The target is a Toprim domain-containing protein from Mycobacteriaceae.

Target sequence: MSAQPRNSEVVLVLDADTERGRSTAHQLLQAGCRVAVSARHAAPLTRIMHGYSASQVIAIAADASDAAQLEHLISRVERRFGHAVDRIVTTDGVAHRLALAS

Starting minibinder: MSKEEELKKLLKELAKLAKEEEKKDPSIKDLVEDIQDVIQEVEAILEVLGFQMAAKRFEELSKIIEKQYPEFKEKPKLEKMFKEIIELGKQ

The predicted pose of the binder on its target:
Amino acid sequence: MSAQPRNSEVVLVLDADTERGRSTAHQLLQAGCRVAVSARHAAPLTRIMHGYSASQVIAIAADASDAAQLEHLISRVERRFGHAVDRIVTTDGVAHRLALAS
Amino acid sequence: MSKEEELKKLLKELAKLAKEEEKKDPSIKDLVEDIQDVIQEVEAILEVLGFQMAAKRFEELSKIIEKQYPEFKEKPKLEKMFKEIIELGKQ
């Protein structure tokens, strides 16, 4: 069992309502990361949060395919954790933050 | 009315109150947005995992809101609604 991190990475997982997204989120949670999971609707995200506290996992509904909504989602996650988002991952594993910042 | 139905009612009242308070004081837009996100998360948990999990989650999230937003203490109607929902979960 991995040690609990003192300065755990904050990861935003997009499309977390997919099978791969859920699996990625659970792997990150088991590794001790703080995870925000997002999808268009919150209900499919509830099973990811089961067994974890609000300090470790949160769910926010948003349409991340819209660049403005994605930037807004990032700020909402950062407010809730009180910490910058270190990585953004999708079901294909590509980080989107640099592409959207341009 | 059941605890589940009462929680749903209080969450809807909180969402309405938060929007009303934002209209009076637009400077709390971020607070209100985060409250709406909390409500949506808790409603989803209530439907899928049940009352006890939803109530526990609301209490955890309310502590995060209070820590993140000092201006929350300046909104007594919101504070009262939060306390009411938390008390429902302790019954």

All structures and outcomes here are computed, not measured, so real binding may differ.

## Mutant 1

Under M53L, E60N and Q68E, the interface is predicted to become much weaker. In the starting binder, our first baseline, Glu60 hydrogen-bonds to the backbone of target Ala54, while Met53 and Gln68 only graze the target. The shorter Asn60 might not reach that backbone, but the mutant cannot be placed reliably, so the cause stays open.

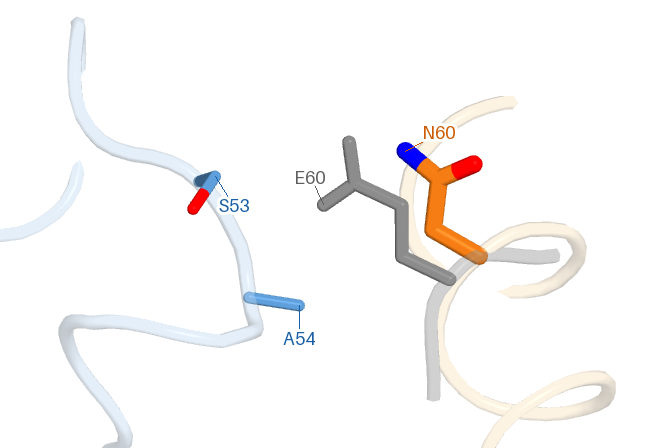
E60N near target Ser53 and Ala54, with the old side chain gray, the new one orange and target residues blue. Throughout, dashed lines are the polar contacts of just the one model drawn; some don't hold up in repeat predictions, and the text doesn't count them.

## Mutant 2

The predicted effect of E33W, V48D and R57V on binding is strongly negative. Baseline Glu33 hydrogen-bonds to target His72 and pairs with target Arg79, Val48 rests on target Thr46, and Arg57 bonds to the target backbone at Tyr52 and Val57. No dependable complex emerges, plausibly because each replacement discards the chemistry behind those contacts.

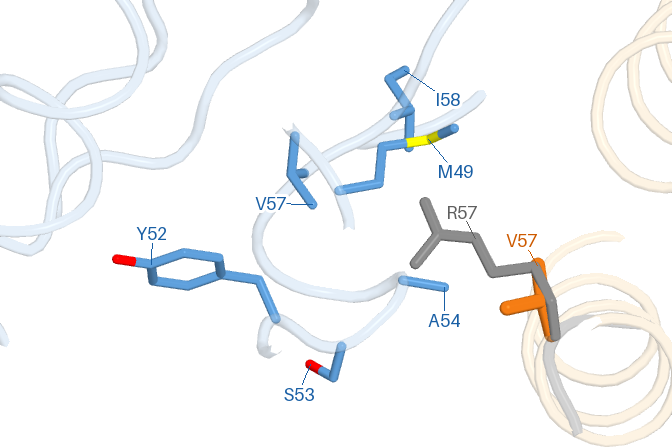
R57V, overlaid on the earlier pose, near target Tyr52, Ala54 and Val57.

## Mutant 3

As far as predicted binding goes, I45L, L49Y and Y69F together are beneficial, and become the baseline. Leu45 keeps the packing on target Thr46 and Met49, while binder position 49 moves from target Arg47 to Thr46 and His50. Phe69, lacking the hydroxyl, lies against target Arg79 instead of hydrogen-bonding to it. Binder Glu41 also gains packing and a backbone hydrogen bond at target Ala59. The fit seems closer, though no single mutation can claim the credit.

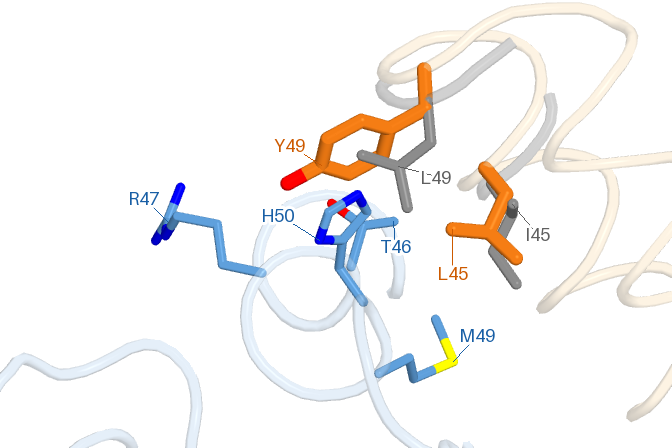
L49Y and I45L with target Thr46, Arg47, Met49 and His50.

## Mutant 4

If E43M, I64E and F69H are tested together, they should come out ahead of the baseline, so all three carry forward. Binder position 64 trades target Ala54 and Arg80 for Ser55, His69 stays against target Arg79, and binder Asp34 adds packing on target Arg80. Position 43 makes no lasting contact either way. These modest shifts don't clearly explain the gain.

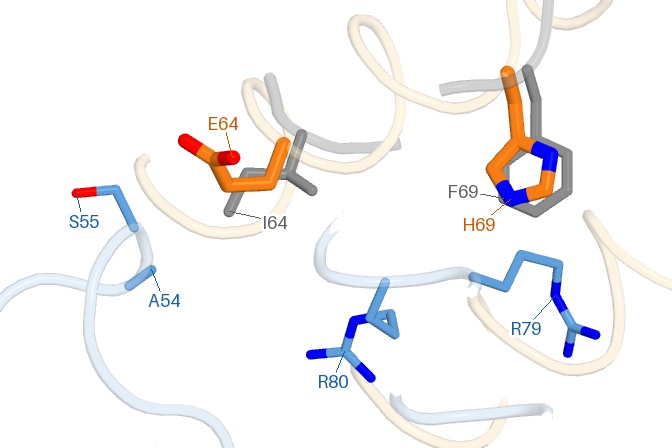
I64E and F69H with target Ala54, Ser55, Arg79 and Arg80.

## Mutant 5

Under D30S, E33A and D34A, the interface is expected to weaken sharply. All three original acids form salt bridges with target Arg79, and without them the binder finds no convincing placement. Their combined negative charge probably helps anchor it.

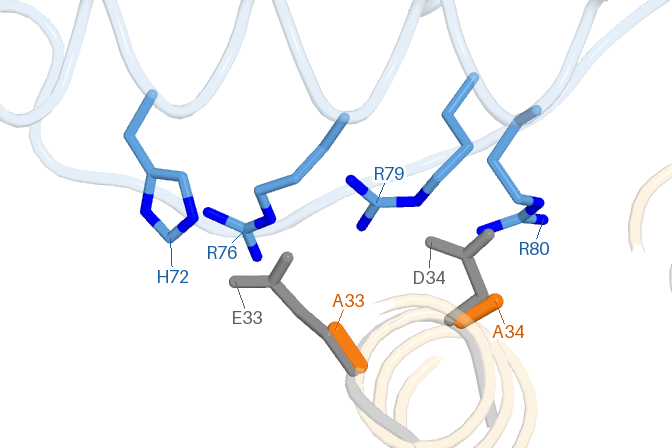
E33A and D34A, overlaid on the earlier pose, with target His72, Arg76, Arg79 and Arg80.

## Mutant 6

The modelled effect of D34Y on binding is strongly negative. Tyr34 still touches target Arg80 but loses the aspartate's packing and salt bridge with target Arg79. Binder His69 also leaves that arginine, and binder Arg57 loses its bond to the target Tyr52 backbone. A new salt bridge from binder Asp37 to target Arg80 doesn't compensate, suggesting that position 34 needs its small acid.

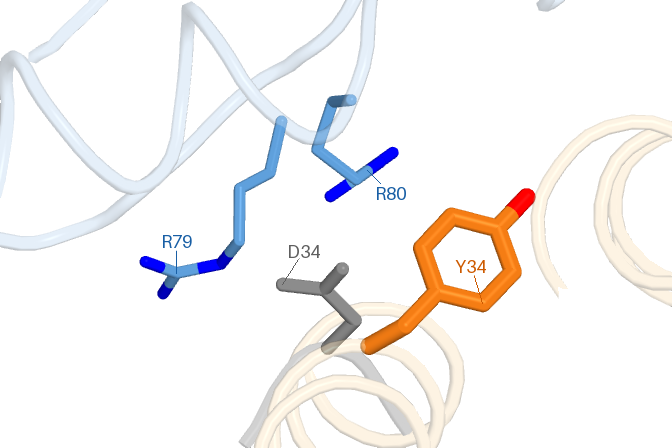
D34Y beside target Arg79 and Arg80.

## Mutant 7

For binding the target, K3N, D37E and E60M are predicted to be highly detrimental. Binder Lys3 has no stable contact, but Asp37 pairs with target Arg76, and methionine cannot reproduce Glu60's hydrogen bond to target Ala54. Either interface change could matter, and the mutant's placement is too uncertain to say which.

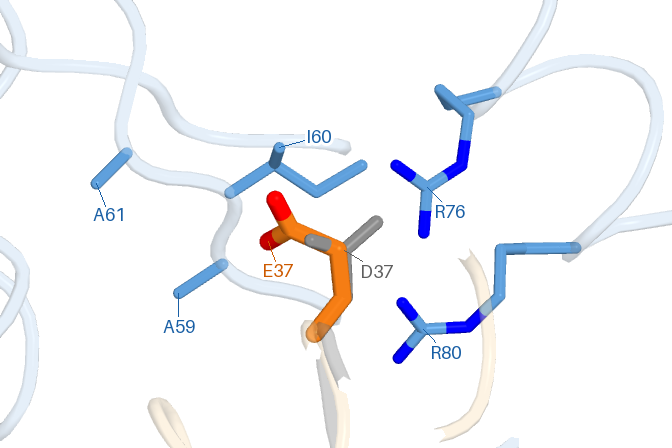
D37E near target Ile60, Arg76 and Arg80.

## Mutant 8

If E79Q is tested, it should come out about level with the baseline, and it isn't kept. Binder position 79, on helix 5, has no persistent target contact as either residue, which probably explains why its charge matters little.

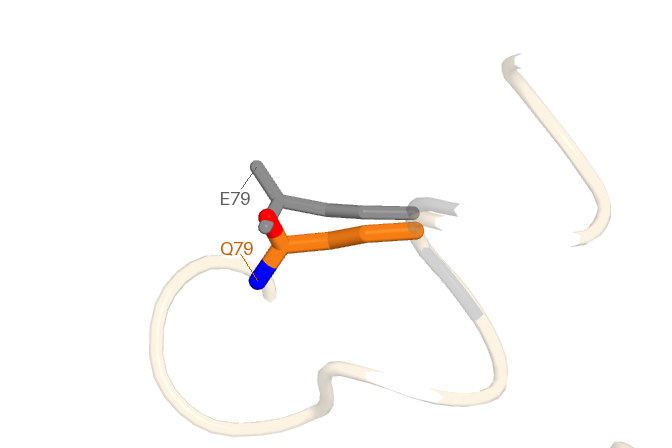
E79Q, with no target residue close enough to draw.

## Mutant 9

Under D30E, E60Y and Q68D, the modelled interface becomes much weaker. Glu30 preserves the salt bridge to target Arg79, but Tyr60 swaps a backbone hydrogen bond for packing on target Ala54 and Ser55, and Asp68 largely withdraws from target Arg80. Binder Glu33, Asp34 and Glu64 lose packing too. Replacing Glu60 is again a suspect, though not an isolated one.

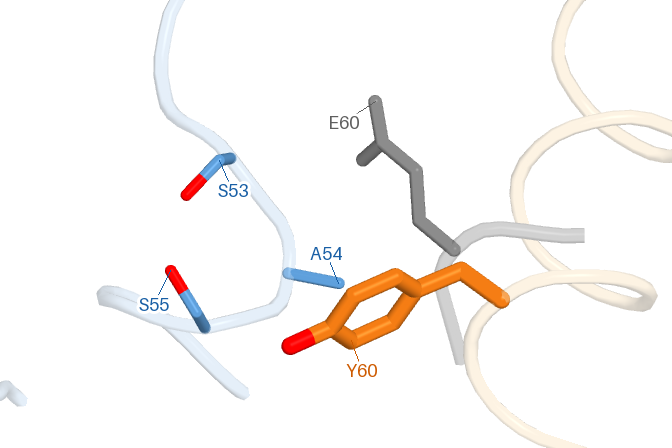
E60Y with target Ser53, Ala54 and Ser55.

## Mutant 10

The expected effect of Q36N, Y49P and K63E on binding is strongly negative. Binder positions 36 and 63 make no regular contact before or after, whereas Pro49 gives up the tyrosine's packing on target Thr46 and His50. Proline also lacks a backbone NH and may distort helix 2, making it the likeliest cause.

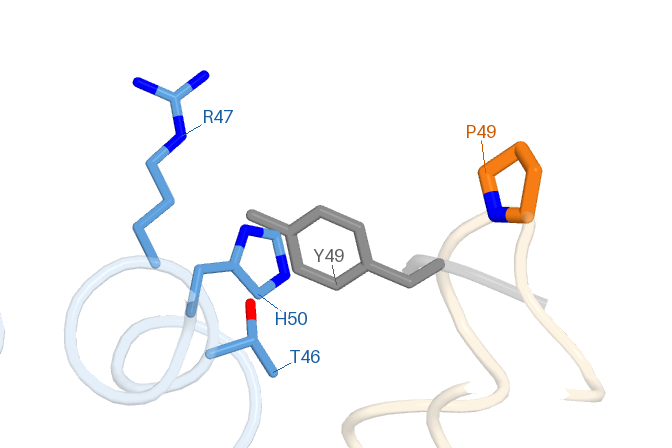
Y49P near target Thr46, Arg47 and His50.

## Mutant 11

As far as computed binding goes, D30E, A44D and Y49M are very detrimental. There is no trustworthy complex to inspect. Plausibly, Asp44 forces a charge into the spot where alanine meets target Ala42, or methionine poorly replaces the binder's Tyr49 ring against target Thr46 and His50. Glu30 at least keeps the charge facing target Arg79.

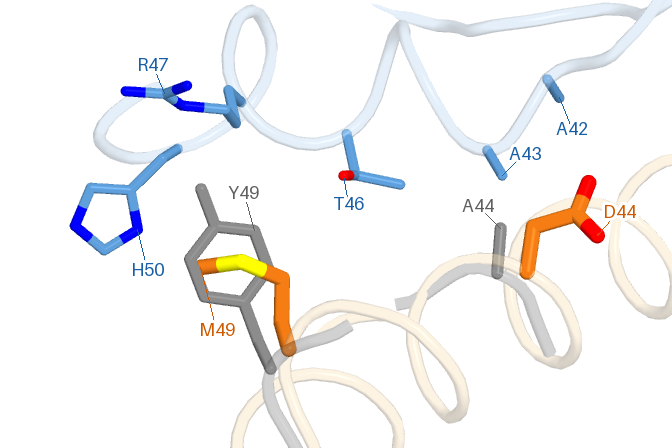
A44D and Y49M near target Ala42, Thr46 and His50.

## Mutant 12

If E33D, L45F and L61G are tested together, they should finish roughly level with the baseline, which stays. Phe45 adds target His50 to its contacts, and helix 2 gains packing on target Ala43 and Ile60. Meanwhile, Asp33 scarcely reaches target His72 and Arg79, Gly61 only brushes target Ala54, and binder Arg57 loses contacts with target Met49 and Tyr52. Gains and losses may cancel.

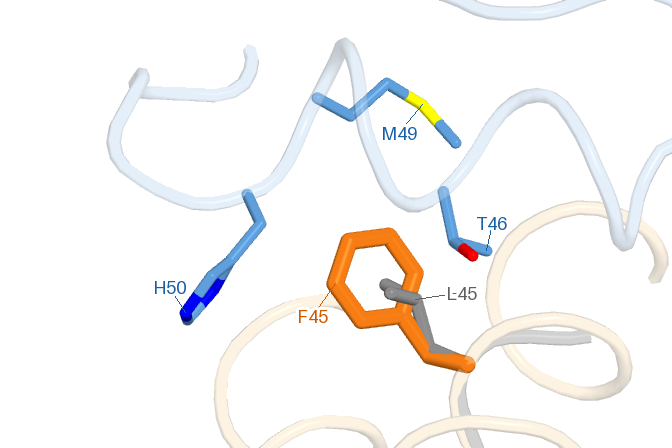
L45F with target Thr46, Met49 and His50.

## Mutant 13

Under L45T, the predicted interface becomes neither stronger nor weaker, and Leu45 stays. The smaller threonine hardly meets target Thr46 and Met49, while binder Ala44 picks up target Ala43. Close packing at position 45 seems dispensable.

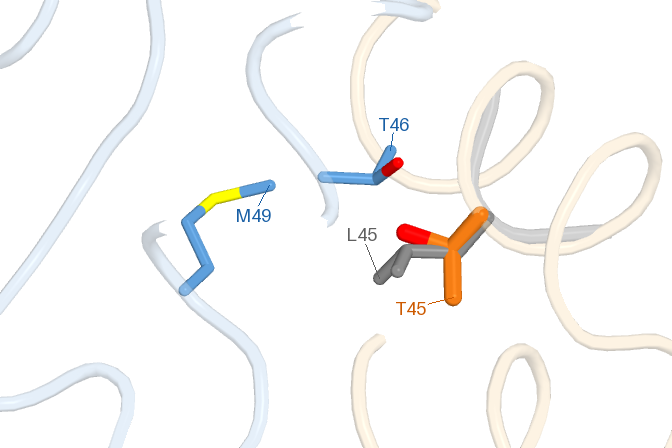
L45T beside target Thr46 and Met49.

## Mutant 14

The predicted effect of D37E alone on binding is strongly negative. Glu37 keeps the salt bridge to target Arg76, adds one to target Arg80 and leans on target Ile60, so the contacts don't explain the drop. Perhaps the longer side chain fits only with strain. This mutation could be enough to account for mutant 7.

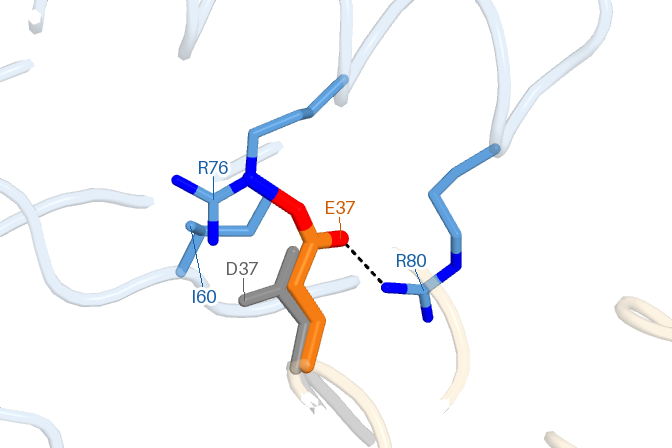
D37E with target Ile60, Arg76 and Arg80.

## Mutant 15

For target binding, E33N, Q40F and Q68I are expected to be very detrimental. Neutral Asn33 loses the hydrogen bond to target His72 and the salt bridge to target Arg79. Phe40 merely skims target Ala42, and although Ile68 sits against target Arg79 and Arg80, binder Arg57, Glu64 and His69 all lose packing. Since Asp33 is tolerated in mutant 12, the missing charge may contribute.

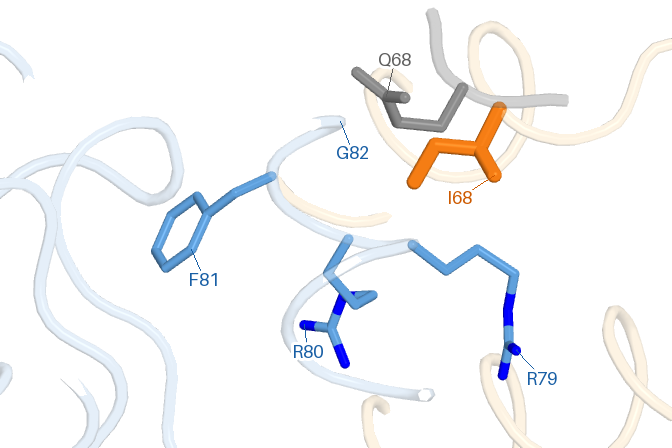
Q68I near target Arg79, Arg80, Phe81 and Gly82.

## Mutant 16

If E64I is tested, it should come out about even with the baseline, so Glu64 remains. Restoring isoleucine shifts contact from target Ser55 back to Ala54 and Arg80, and binder Asp34 stops packing on that arginine. This suggests that mutant 4 owes more to E43M or F69H than to I64E.

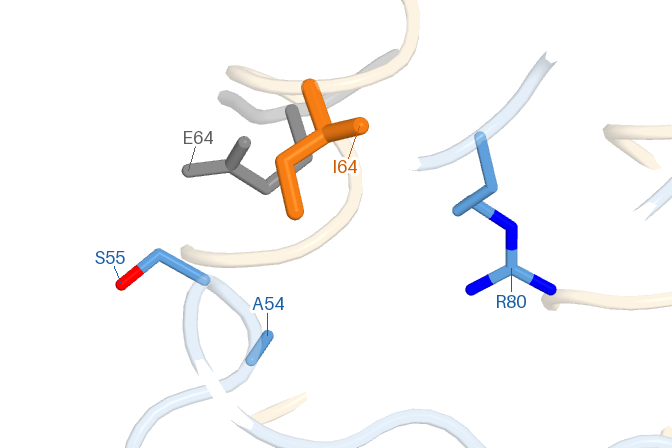
E64I with target Ala54, Ser55 and Arg80.

## Mutant 17

Under L61G alone, the interface is predicted to become stronger, and the mutation is kept. Glycine gives up most of leucine's contact with target Ala54, while binder Gln40 settles onto target Ala42. Binder Arg57 loses its bond to the target Tyr52 backbone and approaches the like-charged target Arg80. Removing bulk may let the helices seat better, but the contacts offer no clear explanation.

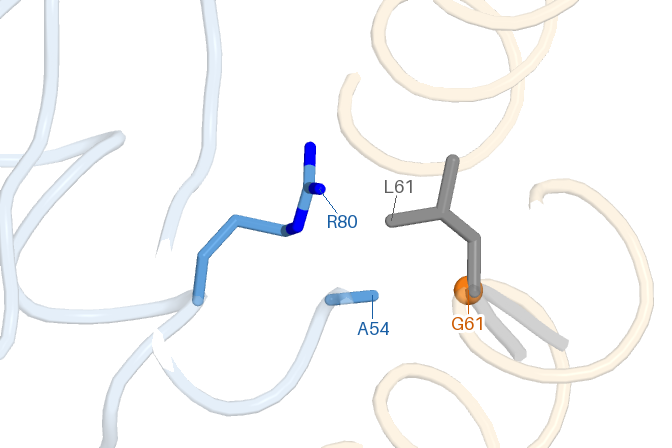
L61G near target Ala54 and Arg80.

## What the predictions favor

The best design is mutant 17, which carries E43M, I45L, L49Y, L61G, I64E and Y69H and is predicted to bind far better than the start.

Final sequence: MSKEEELKKLLKELAKLAKEEEKKDPSIKDLVEDIQDVIQEVMALLEVYGFQMAAKRFEEGSKEIEKQHPEFKEKPKLEKMFKEIIELGKQ

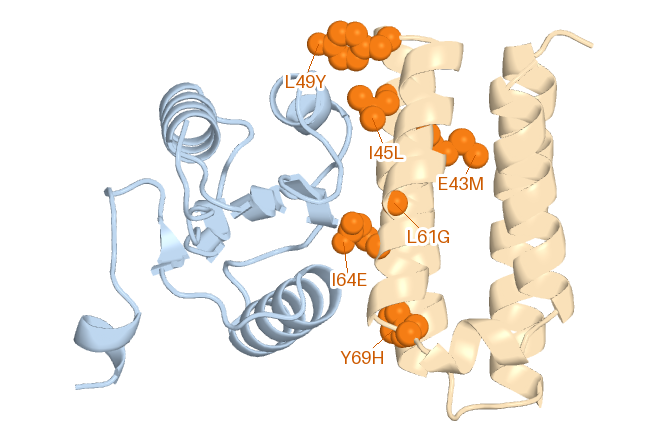
The final complex, with the target pale blue, the binder pale orange and side chains that differ from the start as orange spheres.

The predictions favor acids on binder helix 2 facing target Arg76, Arg79 and Arg80, supplied by Asp30, Glu33, Asp34, Asp37 and Glu41. The evidence is most direct for Asp34 and Asp37, and at 37 even glutamate is disfavored.

Further along that helix, they favor uncharged packing against target Ala42, Thr46, Met49 and His50, from a small Ala44, a nonpolar Val48 and an aromatic Tyr49, with some freedom at 45. On helix 3, the favored designs keep Arg57 and Glu60 for hydrogen bonds to the target backbone, do better with glycine than leucine at 61, and accept glutamate or isoleucine at 64. Binder His69 adds a ring against target Arg79.

Avoid stripping the acid cluster or enlarging positions 34 and 37. Acids at 44 or 48, proline at 49 and replacements of Arg57 or Glu60 also look risky, though these appear only alongside other mutations.